# Editing a minibinder against PrgE

The binder covers a face of the bacterial protein PrgE built mostly from beta strands, where nonpolar and aromatic side chains lie among lysines, glutamines and glutamates. It is a 72-residue minibinder that meets this surface mainly with its first two helices.

Target sequence: MKYERPLKRESQIKEFELGTHAAVIEKVQKKRSQKGNDMFLLSLLGKSNEKGVYFLTFGNDYTEDNLRYILASIQDNGVEIPDVDFGYNRETFEFLKGKDVYIQVEEQEYKGKVKHAVTNFLTQDEFEESEEMEFSESNTEEDW

Starting binder: SVDESKLSPRERREYRRRQREERERRHRMFMEGLPDAAQIALASEGEERREMTELLSNYMDFFPEIKKELAQ

This is the structural model for those sequences.
């Protein structure tokens, strides 16, 4: 056998399982959407080293609600929310880094392919309700 | 949690409609993120490009031509 240096293996990330998770906003990056909207790219890190992304796009009808739930999730993880103007600005960018959150991961379909996507941020009540439902379904199977 | 069996027929219909609307919203936002992921990966350079290609790899599965170009 003649040695030839192999090509780098394609890297694989550990994707989040479907359902709800505690996670950390590991990184925040300033980006621009294809349509020209300002955006923060949130890199999410799970407790078992799962990685995912969430696109926080500004200037649409849902921006304020999306950001409000991110902040509520951070607050419910024990953080005081500062009295600042949250939006596409430096204060928000720096605040979001390193914060603990609760996230929802759902199966999303496009052109016959399905992937796991981080689709929502959760309050603690929402997170606990989802855990109760998943736990209840698992345990009730034992009673058949 | 919401127990649908405890809702009136009208309340159950309204709850199900709201849940459907929320799922559709989340799916639409996912759909909008697909071309953004492609653009972000293609525009990245150097070490950032490698990091973005890895991080966004699941989104790139929907664009095999772009995934091939990023792997060059």
């Amino acid at each position: 056998m003649k040695y030839e240096r192999p090509l780098k293996r394609e890297s694989q990330i550990k994707e989040f399982e479907l359902g709800t998770h505690a996670a950390v906003i590991e990184k925040v990056q300033k980006k621009r959407s294809q349509k020209g909207n300002d955006m923060f790219l949130l890199s999410l890190l799970g407790k078992s080293n799962e990685k995912g992304v969430y696109f926080l796009t500004f200037g649409n009808d849902y921006t304020e609600d999306n950001l409000r739930y991110i902040l509520a999730s951070i607050q419910d993880n024990g953080v005081e929310i500062p009295d600042v103007d949250f939006g596409y600005n430096r204060e928000t960018f720096e605040f979001l880094k390193g914060k603990d959150v609760y996230i929802q991961v759902e199966e999303q379909e496009y052109k016959g392919k399905v992937k796991h996507a981080v689709t929502n941020f959760l309050t603690q009540d929402e997170f606990e309700e989802s855990e109760e439902m998943e736990f209840s379904e698992s345990n009730t199977e034992e009673d058949w | 949690s919401v127990d649908e069996s405890k809702l009136s027929p009208r309340e159950r219909r309204e709850y199900r409609r709201r849940q459907r609307e929320e799922r559709e919203r989340r799916h639409r936002m996912f759909m909008e993120g697909l071309p953004d992921a492609a653009q972000i990966a293609l525009a990245s350079e150097g070490e950032e490009r490698r990091e973005m290609t890895e991080l966004l790899s699941n989104y790139m599965d929907f664009f095999p031509e772009i995934k091939k170009e990023l792997a060059q």

All structures and binding effects described here are computed rather than measured. Each variant is compared with the parent sequence, the best design so far, and its edits carry forward only if it does better.

1. If we introduce E48D/F62H, should we expect the binder to improve? No, expect a steep decline. In the parent's second helix, Glu48 forms a salt bridge with target Lys31, and Phe62 rests against target Tyr110, Lys113 and Lys115. A shorter acid and a more polar ring could each weaken these contacts, but the variant has no reliable bound structure to inspect.

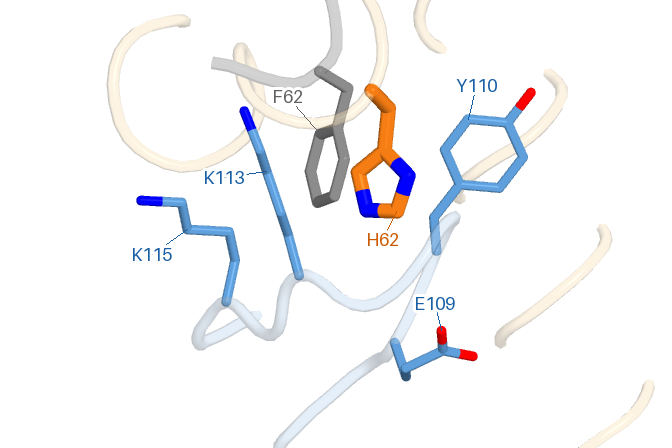
F62H is overlaid on the parent's pose, with the old side chain gray, the new one orange, and target residues including Tyr110, Lys113 and Lys115 blue. Only one of the repeated predictions is pictured each time, with dashes for its possible hydrogen bonds; the description keeps to bonds found in a majority of the models.

2. Might N58E/K67R bind the target more poorly? Yes, poorer binding is expected. Binder Asn58, in the second helix, hydrogen bonds to target Glu15, while Lys67 in the third only grazes target Glu10. The new pose is uncertain, but placing one glutamate beside another plausibly causes repulsion.

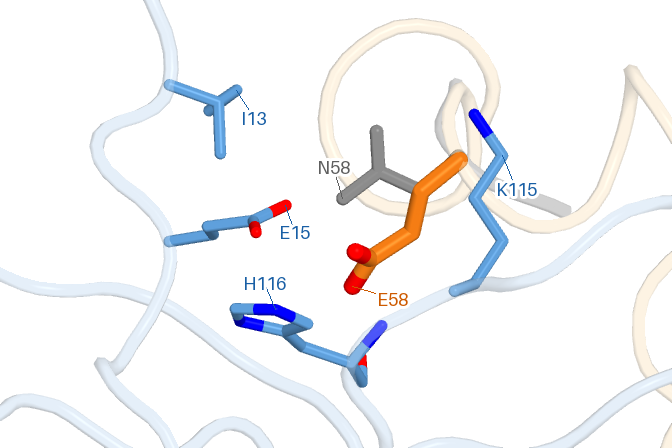
N58E is shown with target Ile13, Glu15, Lys115 and His116.

3. Would you keep F30N or drop it? Drop it; predicted binding suffers badly. Phe30 in the binder's first helix lies against target Gln108 and Ala117. No dependable pose emerges with asparagine, which is probably too small and polar to replace the ring.

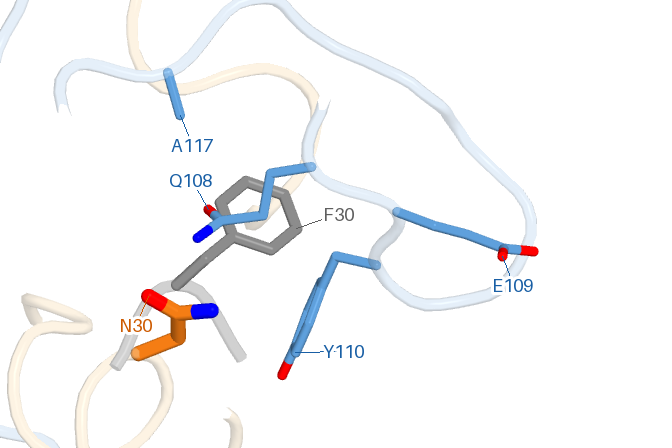
F30N appears beside target Gln108, Tyr110 and Ala117.

4. Should D36P go into the affinity-maturation round? No; it is predicted to undermine binding severely. Binder Asp36 touches target Ser33 and Met39 and hydrogen bonds to the backbone of target Gln34. Proline removes the carboxylate and may distort the first helix, though the complex is too uncertain to tell.

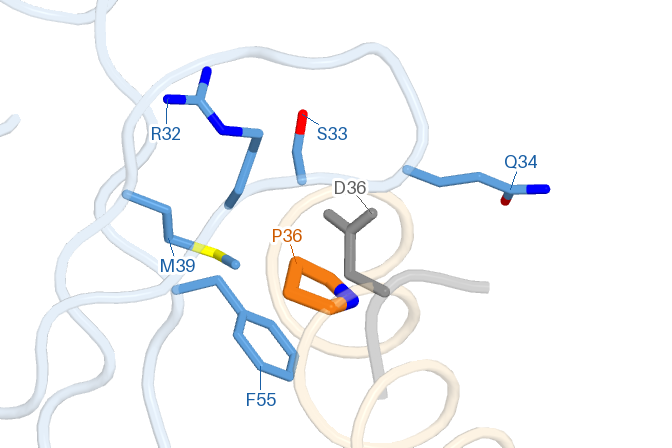
D36P is laid onto the parent's pose near target Ser33, Gln34 and Met39.

5. Gain, loss or no change from D61L? A large predicted loss. Asp61, in the binder's second helix, forms a salt bridge with target Lys115 and a backbone hydrogen bond to target Lys113. The variant cannot be placed reliably; a greasy leucine may be a poor match for these polar surroundings.

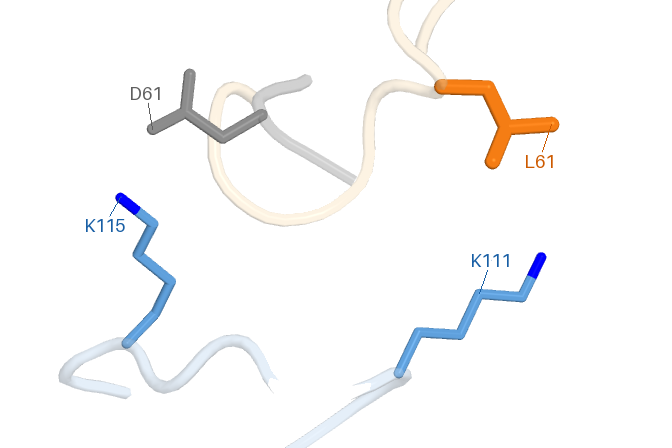
D61L is superimposed on the parent's pose beside target Lys111 and Lys115.

6. Should we expect F30L/Y59R to improve the binder? No, expect a sharp decline. Two binder rings disappear: Phe30, against target Gln108 and Ala117, and Tyr59 in the second helix, against target Val53 and Phe55. Arginine's charge seems ill suited to that nonpolar pair, but the pose is unresolved and either edit could be responsible.

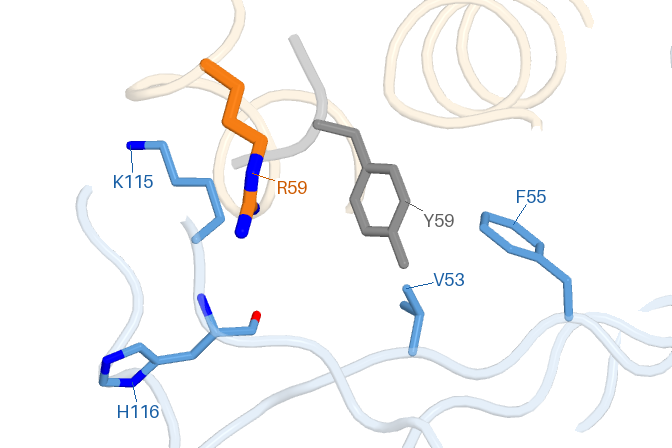
Y59R is set on the parent's pose near target Val53, Phe55, Lys115 and His116.

7. Might D36E/I40V be expected to bind more poorly? Yes, much more poorly. Both edits sit in the binder's first helix, lengthening the acid beside target Ser33, Gln34 and Met39 and trimming the side chain against target Lys31. No convincing pose results. Glutamate may overreach a snug site, although this pair alone cannot show that.

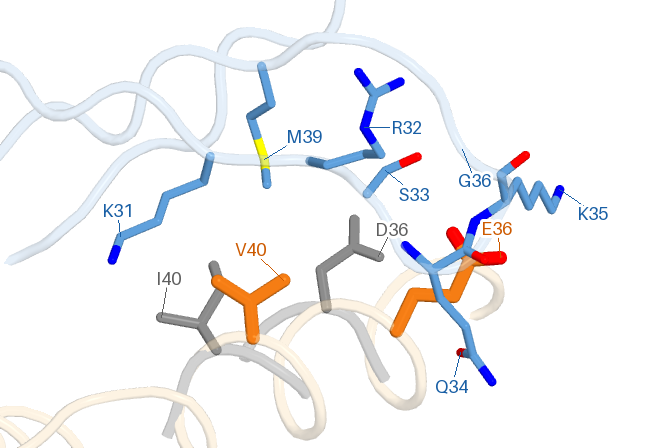
D36E/I40V is overlaid on the parent's pose near target Lys31, Ser33, Gln34 and Met39.

8. Would you keep M52L or drop it? Keep it; predicted binding improves greatly. At this second-helix position, both side chains contact target Leu41. Elsewhere, binder Phe30 and Leu34 gain contact with target Phe55, and binder Met29 moves from target Asn66 to Tyr62, while binder Leu34 and Pro35 leave target Tyr110 and Gln34, respectively. Branched and less flexible than methionine, leucine may seat the helices better on the nonpolar patch. This variant becomes the parent sequence.

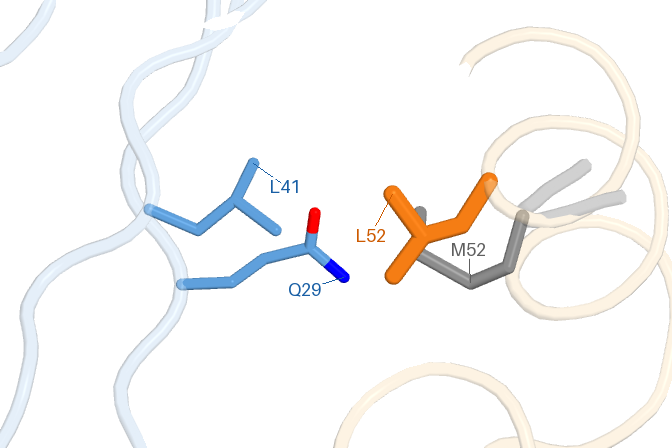
M52L is shown with target Gln29 and Leu41.

9. Should H27N go into the affinity-maturation round? It is optional; modelled binding seems unaffected. In the binder's first helix, asparagine touches and hydrogen bonds to target Gln108 as histidine does, which may explain the tie. The parent keeps His27.

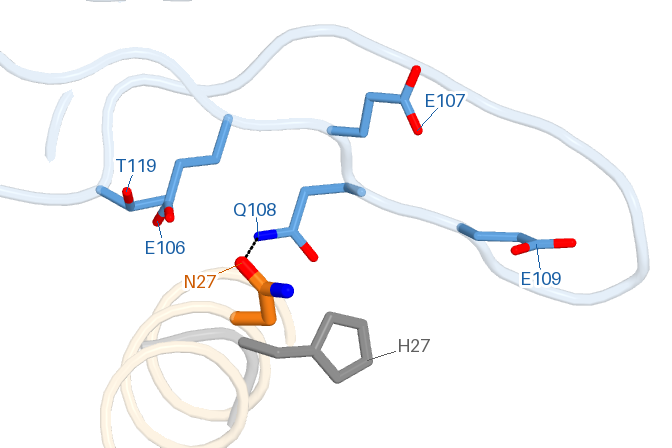
H27N appears with target Glu107, Gln108 and Glu109.

10. Gain, loss or no change from V2L? No change is predicted. Val2, in the binder's opening loop, only brushes target Met133, and leucine finds no lasting contact, so little seems at stake.

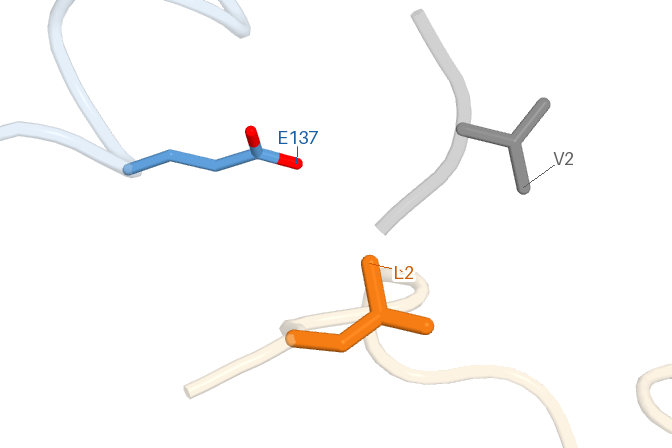
V2L is shown near target Glu137, with the parent laid onto the new pose.

11. If we introduce A37G/E54L, should we expect improvement? No, expect a decline. Ala37, in the binder's first helix, sits against target Phe55, which glycine only skims. In the second helix, Leu54 retains glutamate's contact with target Ile13, while Asn58 loses a hydrogen bond to target Lys115. Glycine may cost both packing and helix stability, but its effect is not isolated.

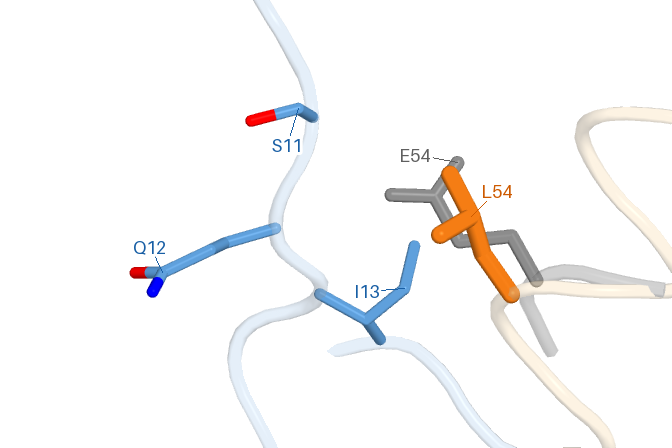
E54L is shown beside target Ser11, Gln12 and Ile13.

12. Might L52E bind the target more poorly? Yes, far poorer binding is expected. Binder Leu52 leans on target Leu41, and with glutamate there is no trustworthy pose. Burying a charge against a nonpolar side chain is probably costly.

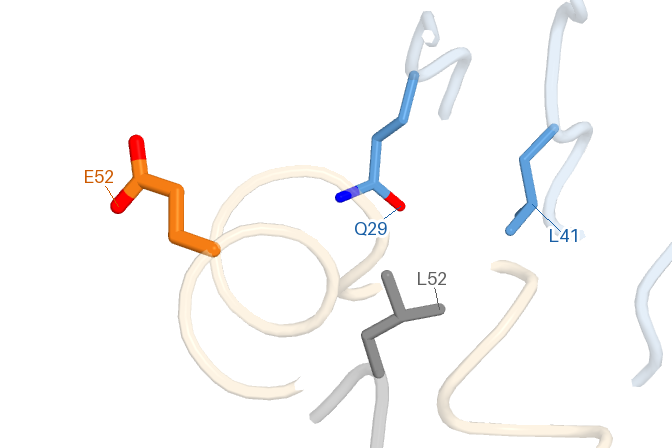
L52E is placed on the parent's pose beside target Gln29 and Leu41.

13. Would you keep V2Y or drop it? Either way; predicted binding hardly shifts. Tyrosine replaces valine's glancing touch on target Met133 with no steady contact, suggesting again that this binder side chain contributes little. The parent keeps Val2.

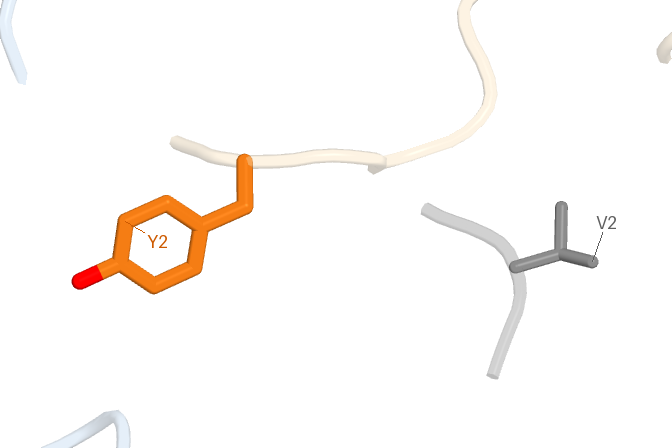
V2Y is shown with the parent laid onto the new pose and no target residue close enough to draw.

14. Should P35L/E65D go into the affinity-maturation round? Yes; it is predicted to boost binding. Neither position, in the binder's first and third helices respectively, holds a steady target contact before or after, so direct contacts don't explain the gain. The pose shifts: binder Ser1 gains a hydrogen bond to target Glu129, binder His27 rearranges its hydrogen bonding around target Glu107 and Gln108, and binder Asp36 loses a salt bridge to target Lys31. Removing proline may relax the helix, but neither edit is tested alone. Both join the parent sequence.

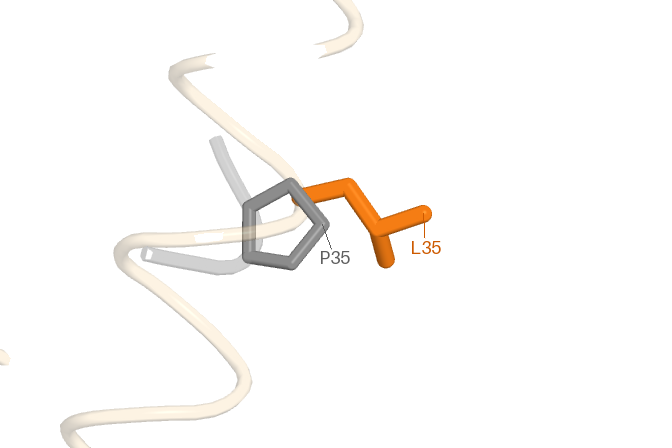
P35L is shown with no target residue near enough to draw.

15. Gain, loss or no change from R23H/R25V? No change is expected. In the binder's first helix, His23 offers a hydrogen bond to target Glu106 in place of arginine's salt bridge, and drops a bond to the backbone of target Glu107. Binder Val25 still touches target Tyr62. Neither positive charge appears essential, and the parent stands.

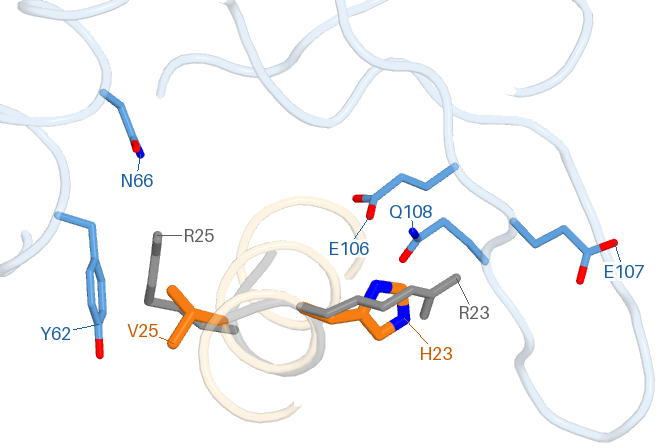
R23H/R25V appears with target Tyr62, Glu106 and Glu107.

16. If we introduce D61S, should we expect the binder to improve? No, expect no meaningful change. Serine gives up the salt bridge to target Lys115 and rests against target Lys113. The earlier loss with leucine may therefore reflect bulk or greasiness more than missing charge, though the parent differs between the two tests. Binder Asp61 stays.

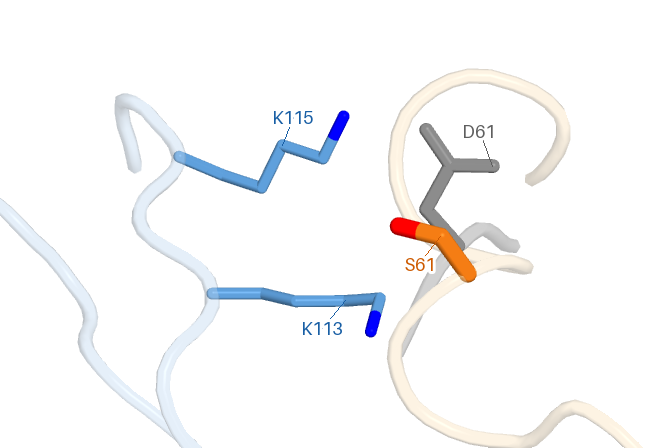
D61S is shown with target Lys113 and Lys115.

17. Might L55P bind more poorly? No; predicted binding is similar. Leu55, in the binder's second helix, nestles against target Leu41 and Val53, which proline scarcely reaches. Proline usually strains a helix, but new contacts may compensate, including binder Phe30 against target Val53 and a backbone hydrogen bond from binder Glu51 to target Gln29. The parent is unchanged.

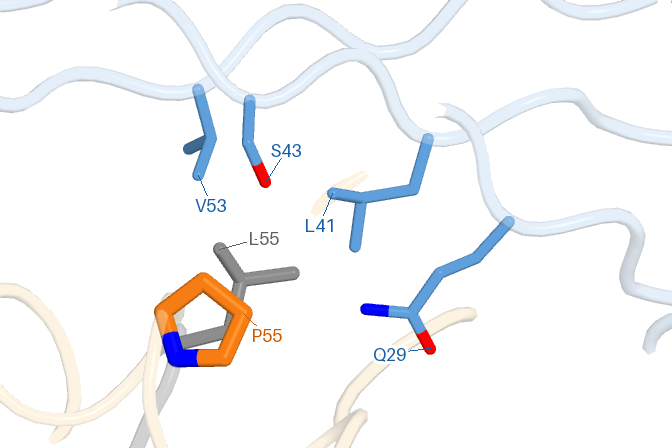
L55P appears near target Gln29, Leu41, Ser43 and Val53.

18. Would you keep I40V or drop it? Either way; computed binding holds level. Valine preserves contact with target Lys31 and Ser33 while losing target Arg32. This points to D36E as the likelier problem in variant 7, albeit on a different parent. Binder Ile40 stays.

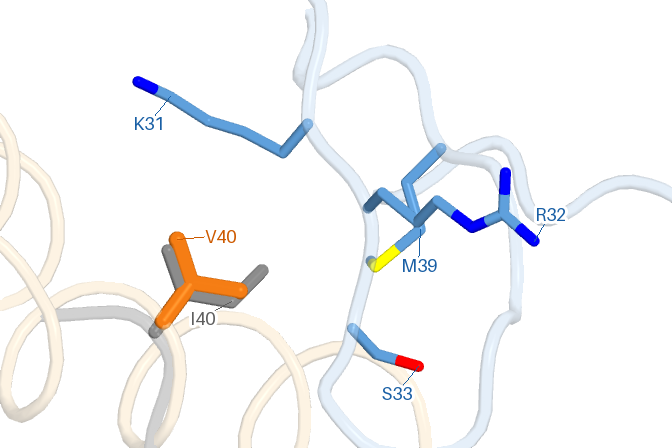
I40V is shown with target Lys31, Arg32, Ser33 and Met39.

19. Should R25L/L55Y go into the affinity-maturation round? It is optional; predicted binding is about the same. Binder Tyr55 keeps leucine's contacts with target Leu41 and Val53, adds target Leu42, Ser43 and Phe55, and hydrogen bonds to the Leu42 backbone. Binder Leu25, meanwhile, loses touch with target Tyr62. The effects may cancel or both be small, and neither edit carries forward.

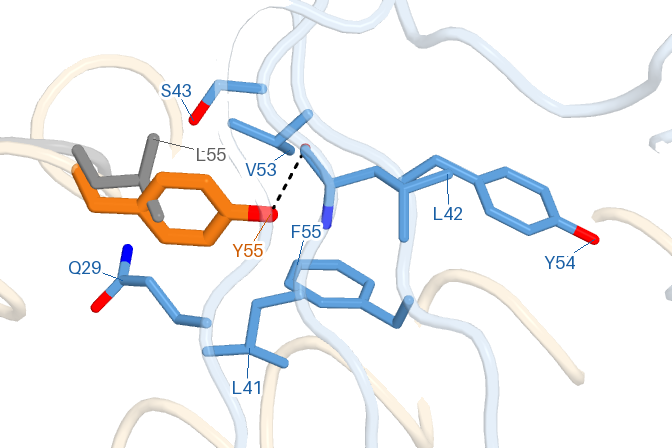
L55Y appears among target Leu41, Leu42, Ser43, Val53 and Phe55.

The best design overall is variant 14, which carries P35L/M52L/E65D and is predicted to bind far better than the start.

Final binder: SVDESKLSPRERREYRRRQREERERRHRMFMEGLLDAAQIALASEGEERRELTELLSNYMDFFPDIKKELAQ

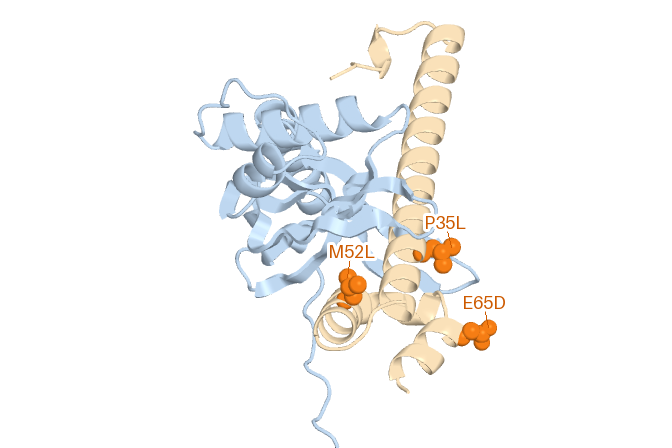
The final complex shows the target in pale blue and the binder in pale orange, with side chains that differ from the start as orange spheres.

What does PrgE want from a binder? The predictions favor nonpolar cover for target Leu41, Val53 and Phe55, supplied by binder Phe30, Leu34, Ala37, Leu55, Leu56 and Tyr59. The clearest preferences are phenylalanine over asparagine at binder position 30, and leucine over methionine or glutamate at 52, which finally rests against target Lys31. Binder Phe62 adds a ring against target Tyr110 and its neighboring lysines.

Around that core, the favored design pairs binder Glu48 with target Lys31, binder Asn58 with target Glu15, and binder Arg26 with target Glu106, although none is tested alone. On the binder, the predictions also favor keeping Asp36 and a small polar residue at 61, while positions 2, 23, 25, 27, 40 and 55 tolerate the edits tried. They argue against a charge at 52, leucine at 61 and proline at 36, and, less certainly because the edits come in pairs, against glutamate at 36 or 58, glycine at 37, arginine at 59 and histidine at 62.